# Reshaping a nanobody against a bacterial FHA domain-containing protein

A glutamine on a helix of the target, a bacterial FHA domain-containing protein, sits among hydrogen-bonding side chains from the starting nanobody's CDR1 and CDR2 loops. All structures and binding effects described here are computed, not measured.

Target sequence: MAHRYKLGKGETCSLLVEEESISPEHAVFIDCGDYLRIEDISKNGTYLVRHSVRRRLTKHVIEPLRNDDVLFFGYMDQAFDVHEIFSQIKAMRLPVGSQRVRCGVHGIIHMENKRCPLCPP

Starting nanobody: QVQLQESGGGLVEAGGSLRLSCLGSGLTSNFKNTGWFRQAPGKEREFVASITLSGSLKNYADSVKGRFTISRDNAKNTVYLQMSSLKPEDTAVYYCAGWDDDGHYVWGQGTQVTVSS

Modelled complex:
């Protein structure tokens, strides 16, 4: 199921950014499993930097994001790395016990709700 | 090696407040993301709140928005969960977690929060 995550300073937003130039509902992130899509819905704009080229997203147009993209919201100087935003969204997925984890002892990747096959029970 | 230790849990009456703390070595150097999860008896562990290393992005489950506040003090290597307006359905073991962008998690041992009516 594709989930939508609203970013903004308003109480309805799952992704909260508390800055003056941010709209109460600023942008919508769409979790497509392996990547994110974004829709700008803001007053002051959302800006995408890709390979050092900065452009303003077209309001109400859904676009795909790449993990190495950087976003700026409104007039903020703070850069938001798309891969960091995506990792926050991945943490919000339910149920959490189904995430993949790496065993700290053996390095085996296993489901969070299962033990590492090399660890004693 | 990263280790996480929760504290601040306990018994509190409905409508009350608690502040949970998560102390960890390497929180600022090894993990960009820190958050709180909870598990009630007979339920799966669920997301509660998270915060980025800079503190510029905070995230909340719908069930706790407006009642819980996550924050961090990077000088103390500590992440906090301020819980207000507590309800009996908030009763759970609360776990601190840190994770990298690849989805590799480190978990604390948990702290019990019990909200009585």

Numbering runs sequentially along each chain rather than by an antibody scheme. The glutamine is target Gln88, and its partners are binder Asn33, Ser50 and Asn59. Nearby, target Leu15, Phe80 and Met92 offer nonpolar surface. Each mutant is built on the best design so far and compared with it.

## T28P, S54H and S56W

T28P, S54H and S56W give what is predicted to be a better binder. Binder Ser56 lies against target Gln78 and Phe80; tryptophan keeps both and reaches Glu19 and Met76. Binder His54 packs on target Gln78 and Phe80 and hydrogen-bonds to Glu84, where serine only grazes Gln78. Binder Pro28 makes little contact. Broader coverage by the two aromatic rings is a plausible cause, and all three changes are carried forward.

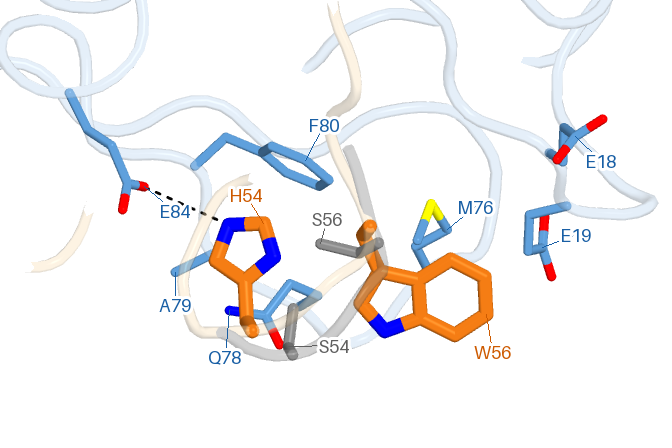
S56W and S54H, with old side chains gray, new ones orange, and target residues including Glu19, Met76, Gln78, Phe80 and Glu84 blue. Only one of the repeated predictions is pictured each time, with dashes for its possible hydrogen bonds; the text goes by what most predictions agree on, which may be fewer bonds.

## L57Y and Y105W

If L57Y and Y105W are made, the nanobody is expected to bind far worse. Beforehand, binder Leu57 nestles among target Leu15, Phe80 and Ile85, and binder Tyr105 rests on target Leu94. The mutant cannot be placed reliably, so contacts offer no explanation, though a bulky, polar-tipped tyrosine may fit the leucine's nonpolar site poorly.

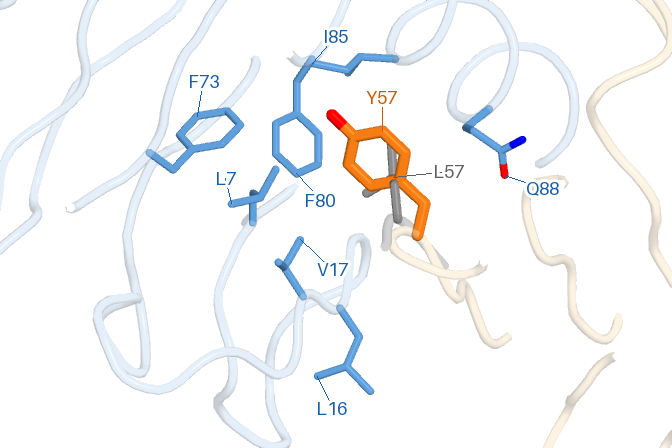
L57Y with target Leu7, Val17, Phe80, Ile85 and Gln88.

## L57F and V106Y

If you make L57F and V106Y, predicted binding drops sharply. Binder Phe57 keeps the leucine's partners and adds target Leu7, Val17 and Gln88, while binder Tyr106 finds no lasting partner. The nanobody shifts, however, and its His54 leaves target Gln78 and Phe80. A larger side chain may touch more while displacing its neighbors.

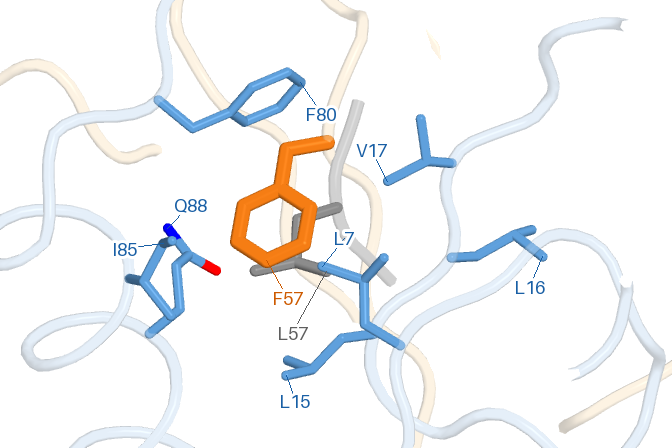
L57F with target Leu7, Leu15, Val17, Phe80, Ile85 and Gln88.

## I51T and Y105P

The computed consequence of I51T and Y105P for complex formation is a loss. Binder Thr51 gains a backbone hydrogen bond to target Gln88, and binder position 105 trades target Leu94 for Val96. The backbone bond between binder Tyr60 and target Ser14 disappears, which may contribute.

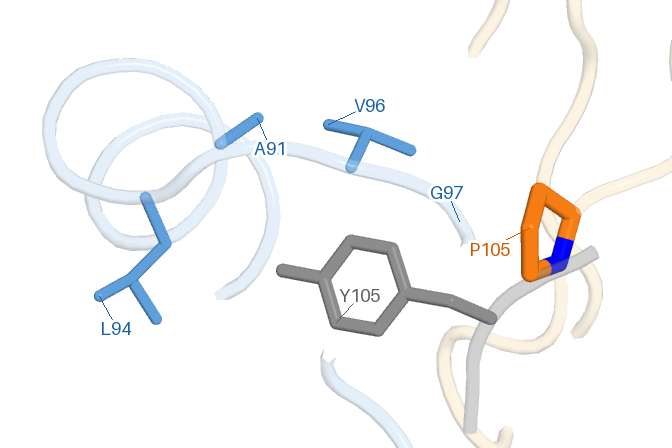
Y105P with target Ala91, Leu94, Val96 and Gly97.

## T52S and D101Q

Within the binder, T52S and D101Q increase predicted affinity. Binder Ser52 gives up the threonine's packing on target Glu84 and Gln88. Binder Gln101 stays against target His83 but lacks the aspartate's hydrogen bonds to His83 and Ser87. The benefit may arise elsewhere: binder Asn33 now bonds to the backbone of target Glu84, and binder Arg45 forms a salt bridge with target Glu112. Removing a negative charge near target Glu84 could also help. Both changes are kept.

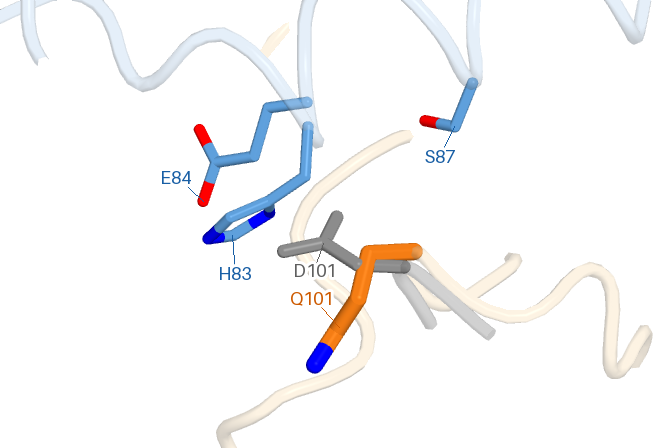
D101Q with target His83, Glu84 and Ser87.

## S50T and Y105D

For binding to the target, S50T and Y105D are predicted to be harmful. Binder Thr50 preserves the hydrogen bond to target Gln88. Binder Tyr105, which by now lies on target Gln99 and pairs backbones with Arg100, becomes an aspartate that engages target Met111 instead. Binder Arg45 loses its salt bridge, so the cost may reflect a wider rearrangement.

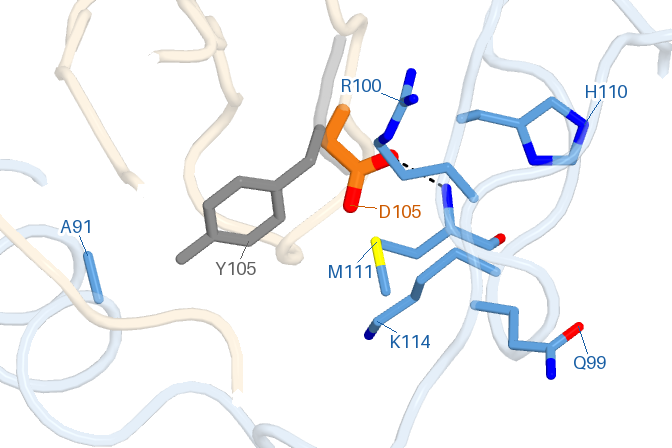
Y105D with target Gln99, Arg100 and Met111.

## K58L and Q101D

K58L and Q101D yield a worse binder in the model. Binder position 58 keeps its backbone bond to target Leu16, and binder Asp101 regains a hydrogen bond to target His83, so the contacts do not explain the loss. Charge might: both changes make the binder more negative near target Glu18 and Glu84.

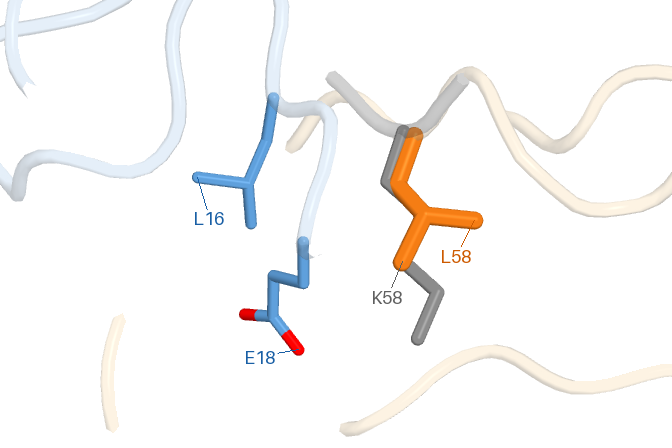
K58L with target Leu16 and Glu18.

## N33Y and G103Q

With N33Y and G103Q, the nanobody is expected to bind less well. Binder Asn33 hydrogen-bonds to target Ser87, Gln88 and the Glu84 backbone; tyrosine merely leans on these and bonds to His83 instead. Binder Gln103 adds bonds to target Ser87 and packing on Lys90, apparently too little to compensate.

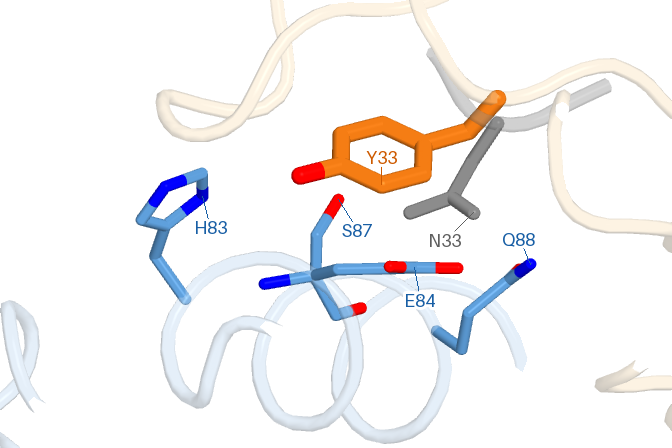
N33Y with target His83, Glu84, Ser87 and Gln88.

## W56M and Y105S

Make W56M and Y105S, and predicted binding goes down. Binder Met56 still covers target Met76, Gln78 and Phe80, but misses Glu18 and Glu19, which the broad tryptophan ring reaches. Binder Ser105 loses the tyrosine's hold on target Gln99 and Arg100. Either reduction in size could be responsible.

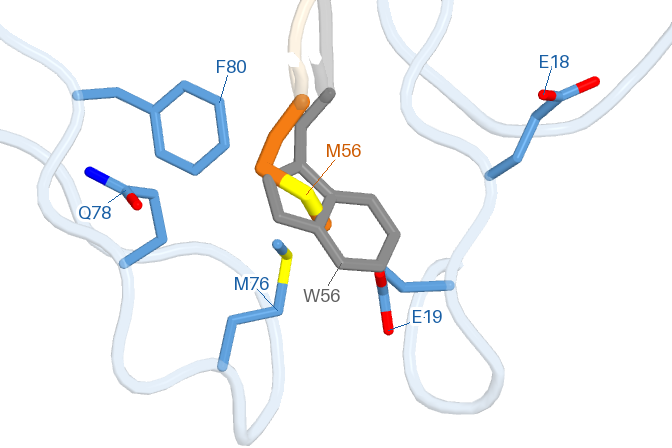
W56M with target Glu18, Glu19, Met76, Gln78 and Phe80.

## N59S and Y105N

N59S and Y105N make essentially no difference to modelled complex formation. Binder Ser59 stays on target Met92 and bonds to Gln88, which the asparagine no longer does in the best design so far. Binder Asn105 has no stable contact. Gains and losses may cancel, and neither change is kept.

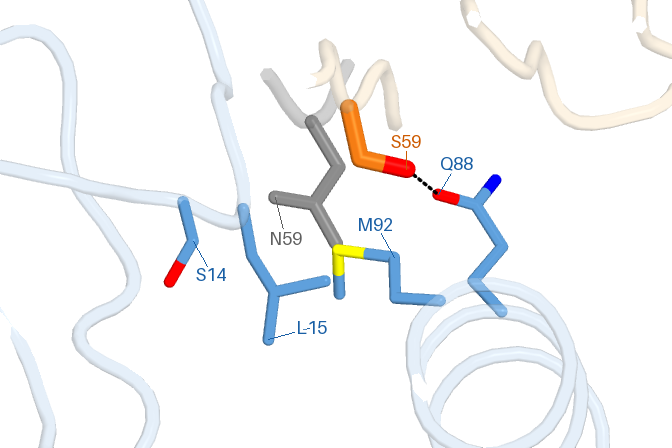
N59S with target Ser14, Leu15, Gln88 and Met92.

## N33R, H54R and L57I

Together, N33R, H54R and L57I greatly decrease predicted affinity. Binder Arg33 loses the asparagine's hydrogen bonds to the target helix, and binder Arg54 loses the histidine's packing on target Gln78 and Phe80. Binder Ile57, branched closer to the backbone than leucine, no longer reaches target Ile85. With all three sites disturbed, no single change can be blamed.

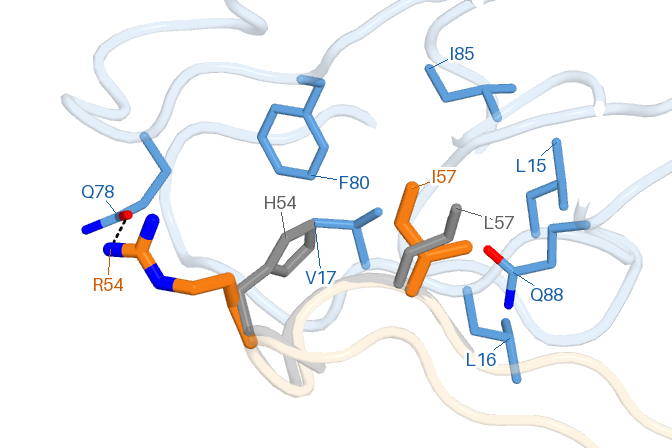
L57I and H54R with target Leu15, Gln78, Phe80, Ile85 and Gln88.

## D102I and G103Y

For predicted binding, D102I and G103Y are about neutral. Binder Ile102 exchanges a backbone bond to target Arg100 for packing on Phe86, Ser87 and Lys90, and binder Tyr103 also meets that lysine. Binder Asn33, Arg45 and Leu57 lose polar interactions, perhaps offsetting the added surface. The changes are not retained.

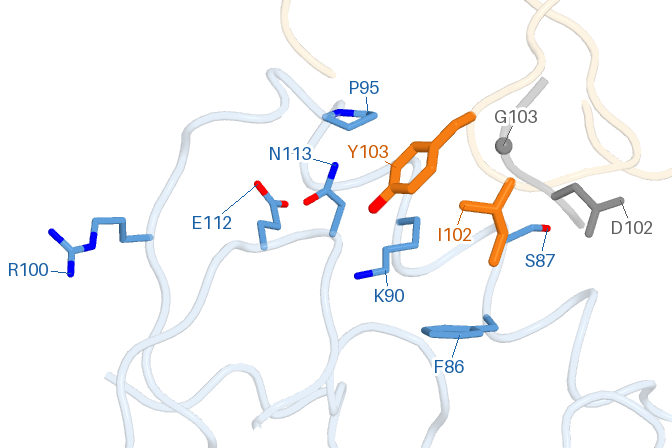
D102I and G103Y with target Phe86, Ser87, Lys90 and Arg100.

## P28T, W56G and K58T

P28T, W56G and K58T produce a far worse binder by prediction. Without a side chain, binder Gly56 only skims the surface around target Gln78 and Phe80, and binder Leu57 loses target Phe80 too. Binder Thr58 keeps the backbone bond to target Leu16, and binder position 28 has little contact either way. The missing tryptophan is the likeliest cause, though it is not tested alone.

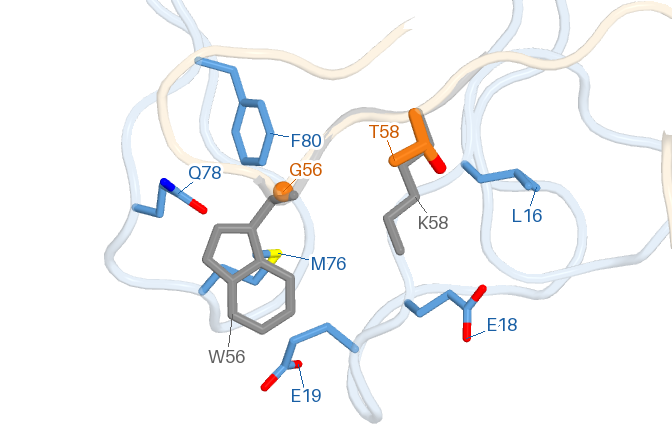
W56G and K58T with target Leu16, Glu18, Glu19, Met76, Gln78 and Phe80.

## S50T, G103M and Y105Q

If S50T, G103M and Y105Q are made, the nanobody is expected to bind about equally well. Binder Thr50 still bonds to target Gln88, binder Met103 spreads over target Ser87, Lys90, Ala91 and Leu94, and binder Gln105 pairs backbones with target Ile109. Binder Arg45 and Phe47 lose contacts, so new CDR3 packing again seems to be a trade. The best design so far stands.

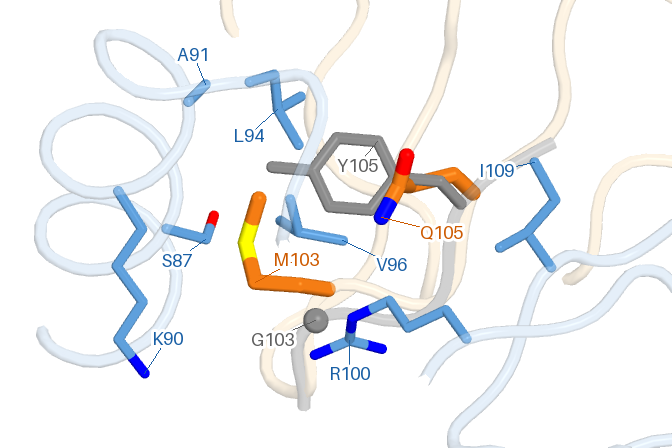
Y105Q and G103M with target Ser87, Lys90, Leu94, Arg100 and Ile109.

## S52P and L57F

If you make S52P and L57F, computed binding falls steeply. Binder Pro52, like serine, only brushes target Gln88. Binder Phe57 gains target Val17 but loses Leu15 and Ile85. Proline may distort the loop, but another large loss with phenylalanine suggests that this site selects for shape as well as hydrophobicity.

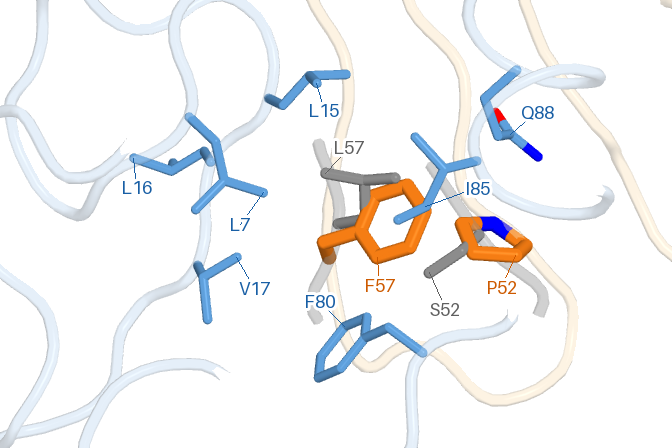
L57F and S52P with target Leu15, Val17, Phe80, Ile85 and Gln88.

## N33A and N59H

For complex formation, N33A and N59H amount to a predicted loss. Binder Ala33 cannot make the asparagine's side-chain hydrogen bonds and scarcely reaches target Gln88. Binder His59 keeps target Met92 and bonds to the Ser14 backbone, while binder Phe47 loses that methionine. The new bond apparently does not cover these losses.

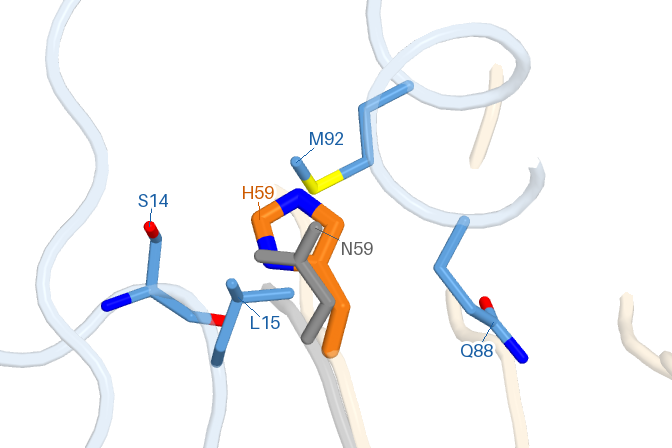
N59H with target Ser14, Leu15, Gln88 and Met92.

## N33V and N59F

Within the binder, N33V and N59F raise predicted affinity. Where binder Asn59 packs only against target Met92, phenylalanine also contacts Tyr5, Ser14, Leu15, Gln88 and Ile89. Binder Val33 gives up the hydrogen bonds but stays against target Gln88. The nanobody shifts, bringing its Val2 onto target Ile108 and Leu118. Filling a largely nonpolar patch plausibly outweighs the lost bonds, although the two effects cannot be separated. Both changes are carried forward.

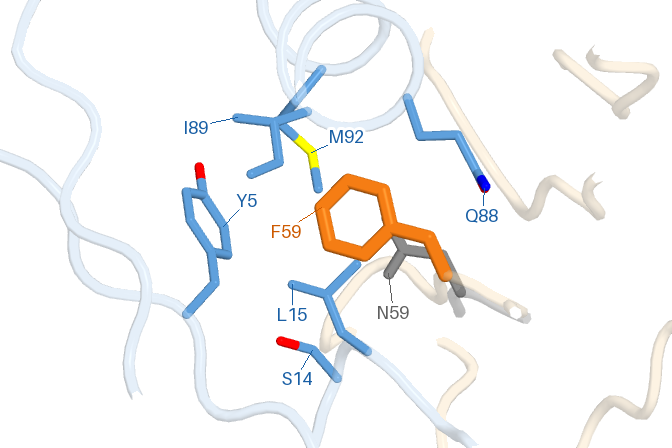
N59F with target Tyr5, Ser14, Leu15, Gln88, Ile89 and Met92.

## S50R, S52D and K58S

S50R, S52D and K58S are predicted to be very harmful to binding. Beforehand, binder Ser50 bonds to target Gln88, binder Ser52 lies near target Glu84, and binder Lys58 forms a salt bridge with target Glu18. No dependable arrangement emerges for the mutant, so crowding by arginine, repulsion of aspartate and loss of the bridge remain conjectures.

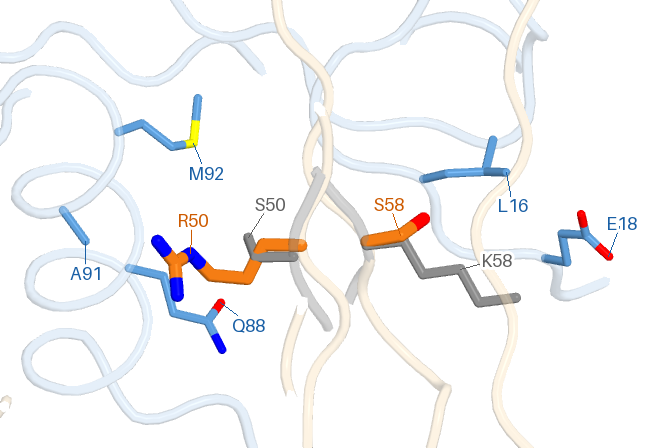
K58S and S50R with target Leu16, Glu18, Gln88, Ala91 and Met92.

## K32P and F59W

K32P and F59W make a far worse binder in the model. Binder Trp59 keeps most of the phenylalanine's partners but loses target Gln88, and binder Pro32 largely gives up the lysine's contact with target Glu84. The nanobody moves, and its Val2 and Pro28 leave target Leu118. The ring may be too large, or proline may strain CDR1.

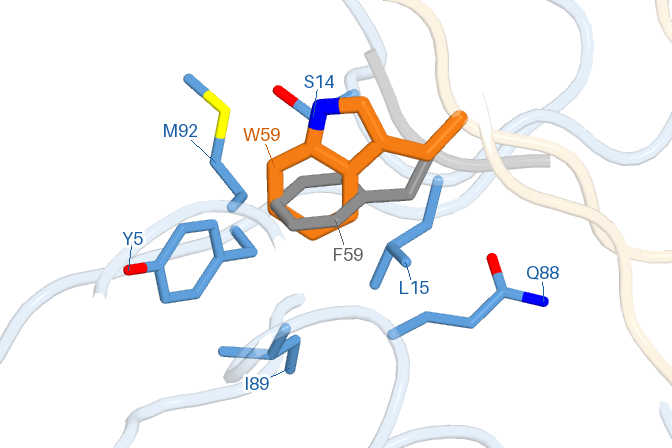
F59W with target Tyr5, Ser14, Leu15, Gln88, Ile89 and Met92.

## T28P, N33V, T52S, S54H, S56W, N59F and D101Q together

The best design overall is the N33V and N59F mutant, which inherits T28P, T52S, S54H, S56W and D101Q. It is predicted to bind far better than the starting nanobody, and its interface is modelled with confidence.

Final sequence: QVQLQESGGGLVEAGGSLRLSCLGSGLPSNFKVTGWFRQAPGKEREFVASISLHGWLKFYADSVKGRFTISRDNAKNTVYLQMSSLKPEDTAVYYCAGWDQDGHYVWGQGTQVTVSS

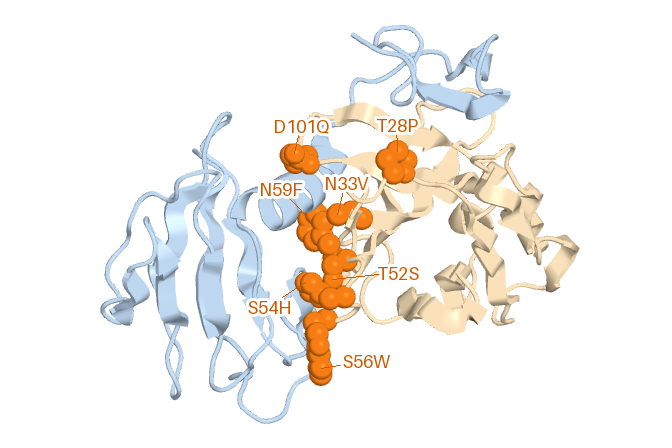
The final complex, with the target pale blue, the binder pale orange, and side chains that differ from the start as orange spheres.

## What this target wants from a binder

The predictions favor an interface carried by CDR2. Binder His54 and Trp56 lay rings over target Gln78 and Phe80, binder Leu57 fits among target Leu15, Phe80 and Ile85, and binder Phe59 covers target Tyr5, Ile89 and Met92. Binder Lys58 pairs backbones with target Leu16 and offers a positive charge to Glu18.

Along the target helix, the favored binder has a small hydroxyl side chain at 50 to bond with target Gln88, serine at 52, neutral glutamine at 101, and compact valine at 33 when paired with Phe59. Extra bulk at binder positions 102 and 103 brings no net predicted gain.

The predictions argue against replacing binder Leu57, even with isoleucine, and against shrinking Trp56, enlarging Phe59 or putting charged side chains beside target Gln88. Because every mutant combines changes, each of these preferences is an inference from the combinations tried.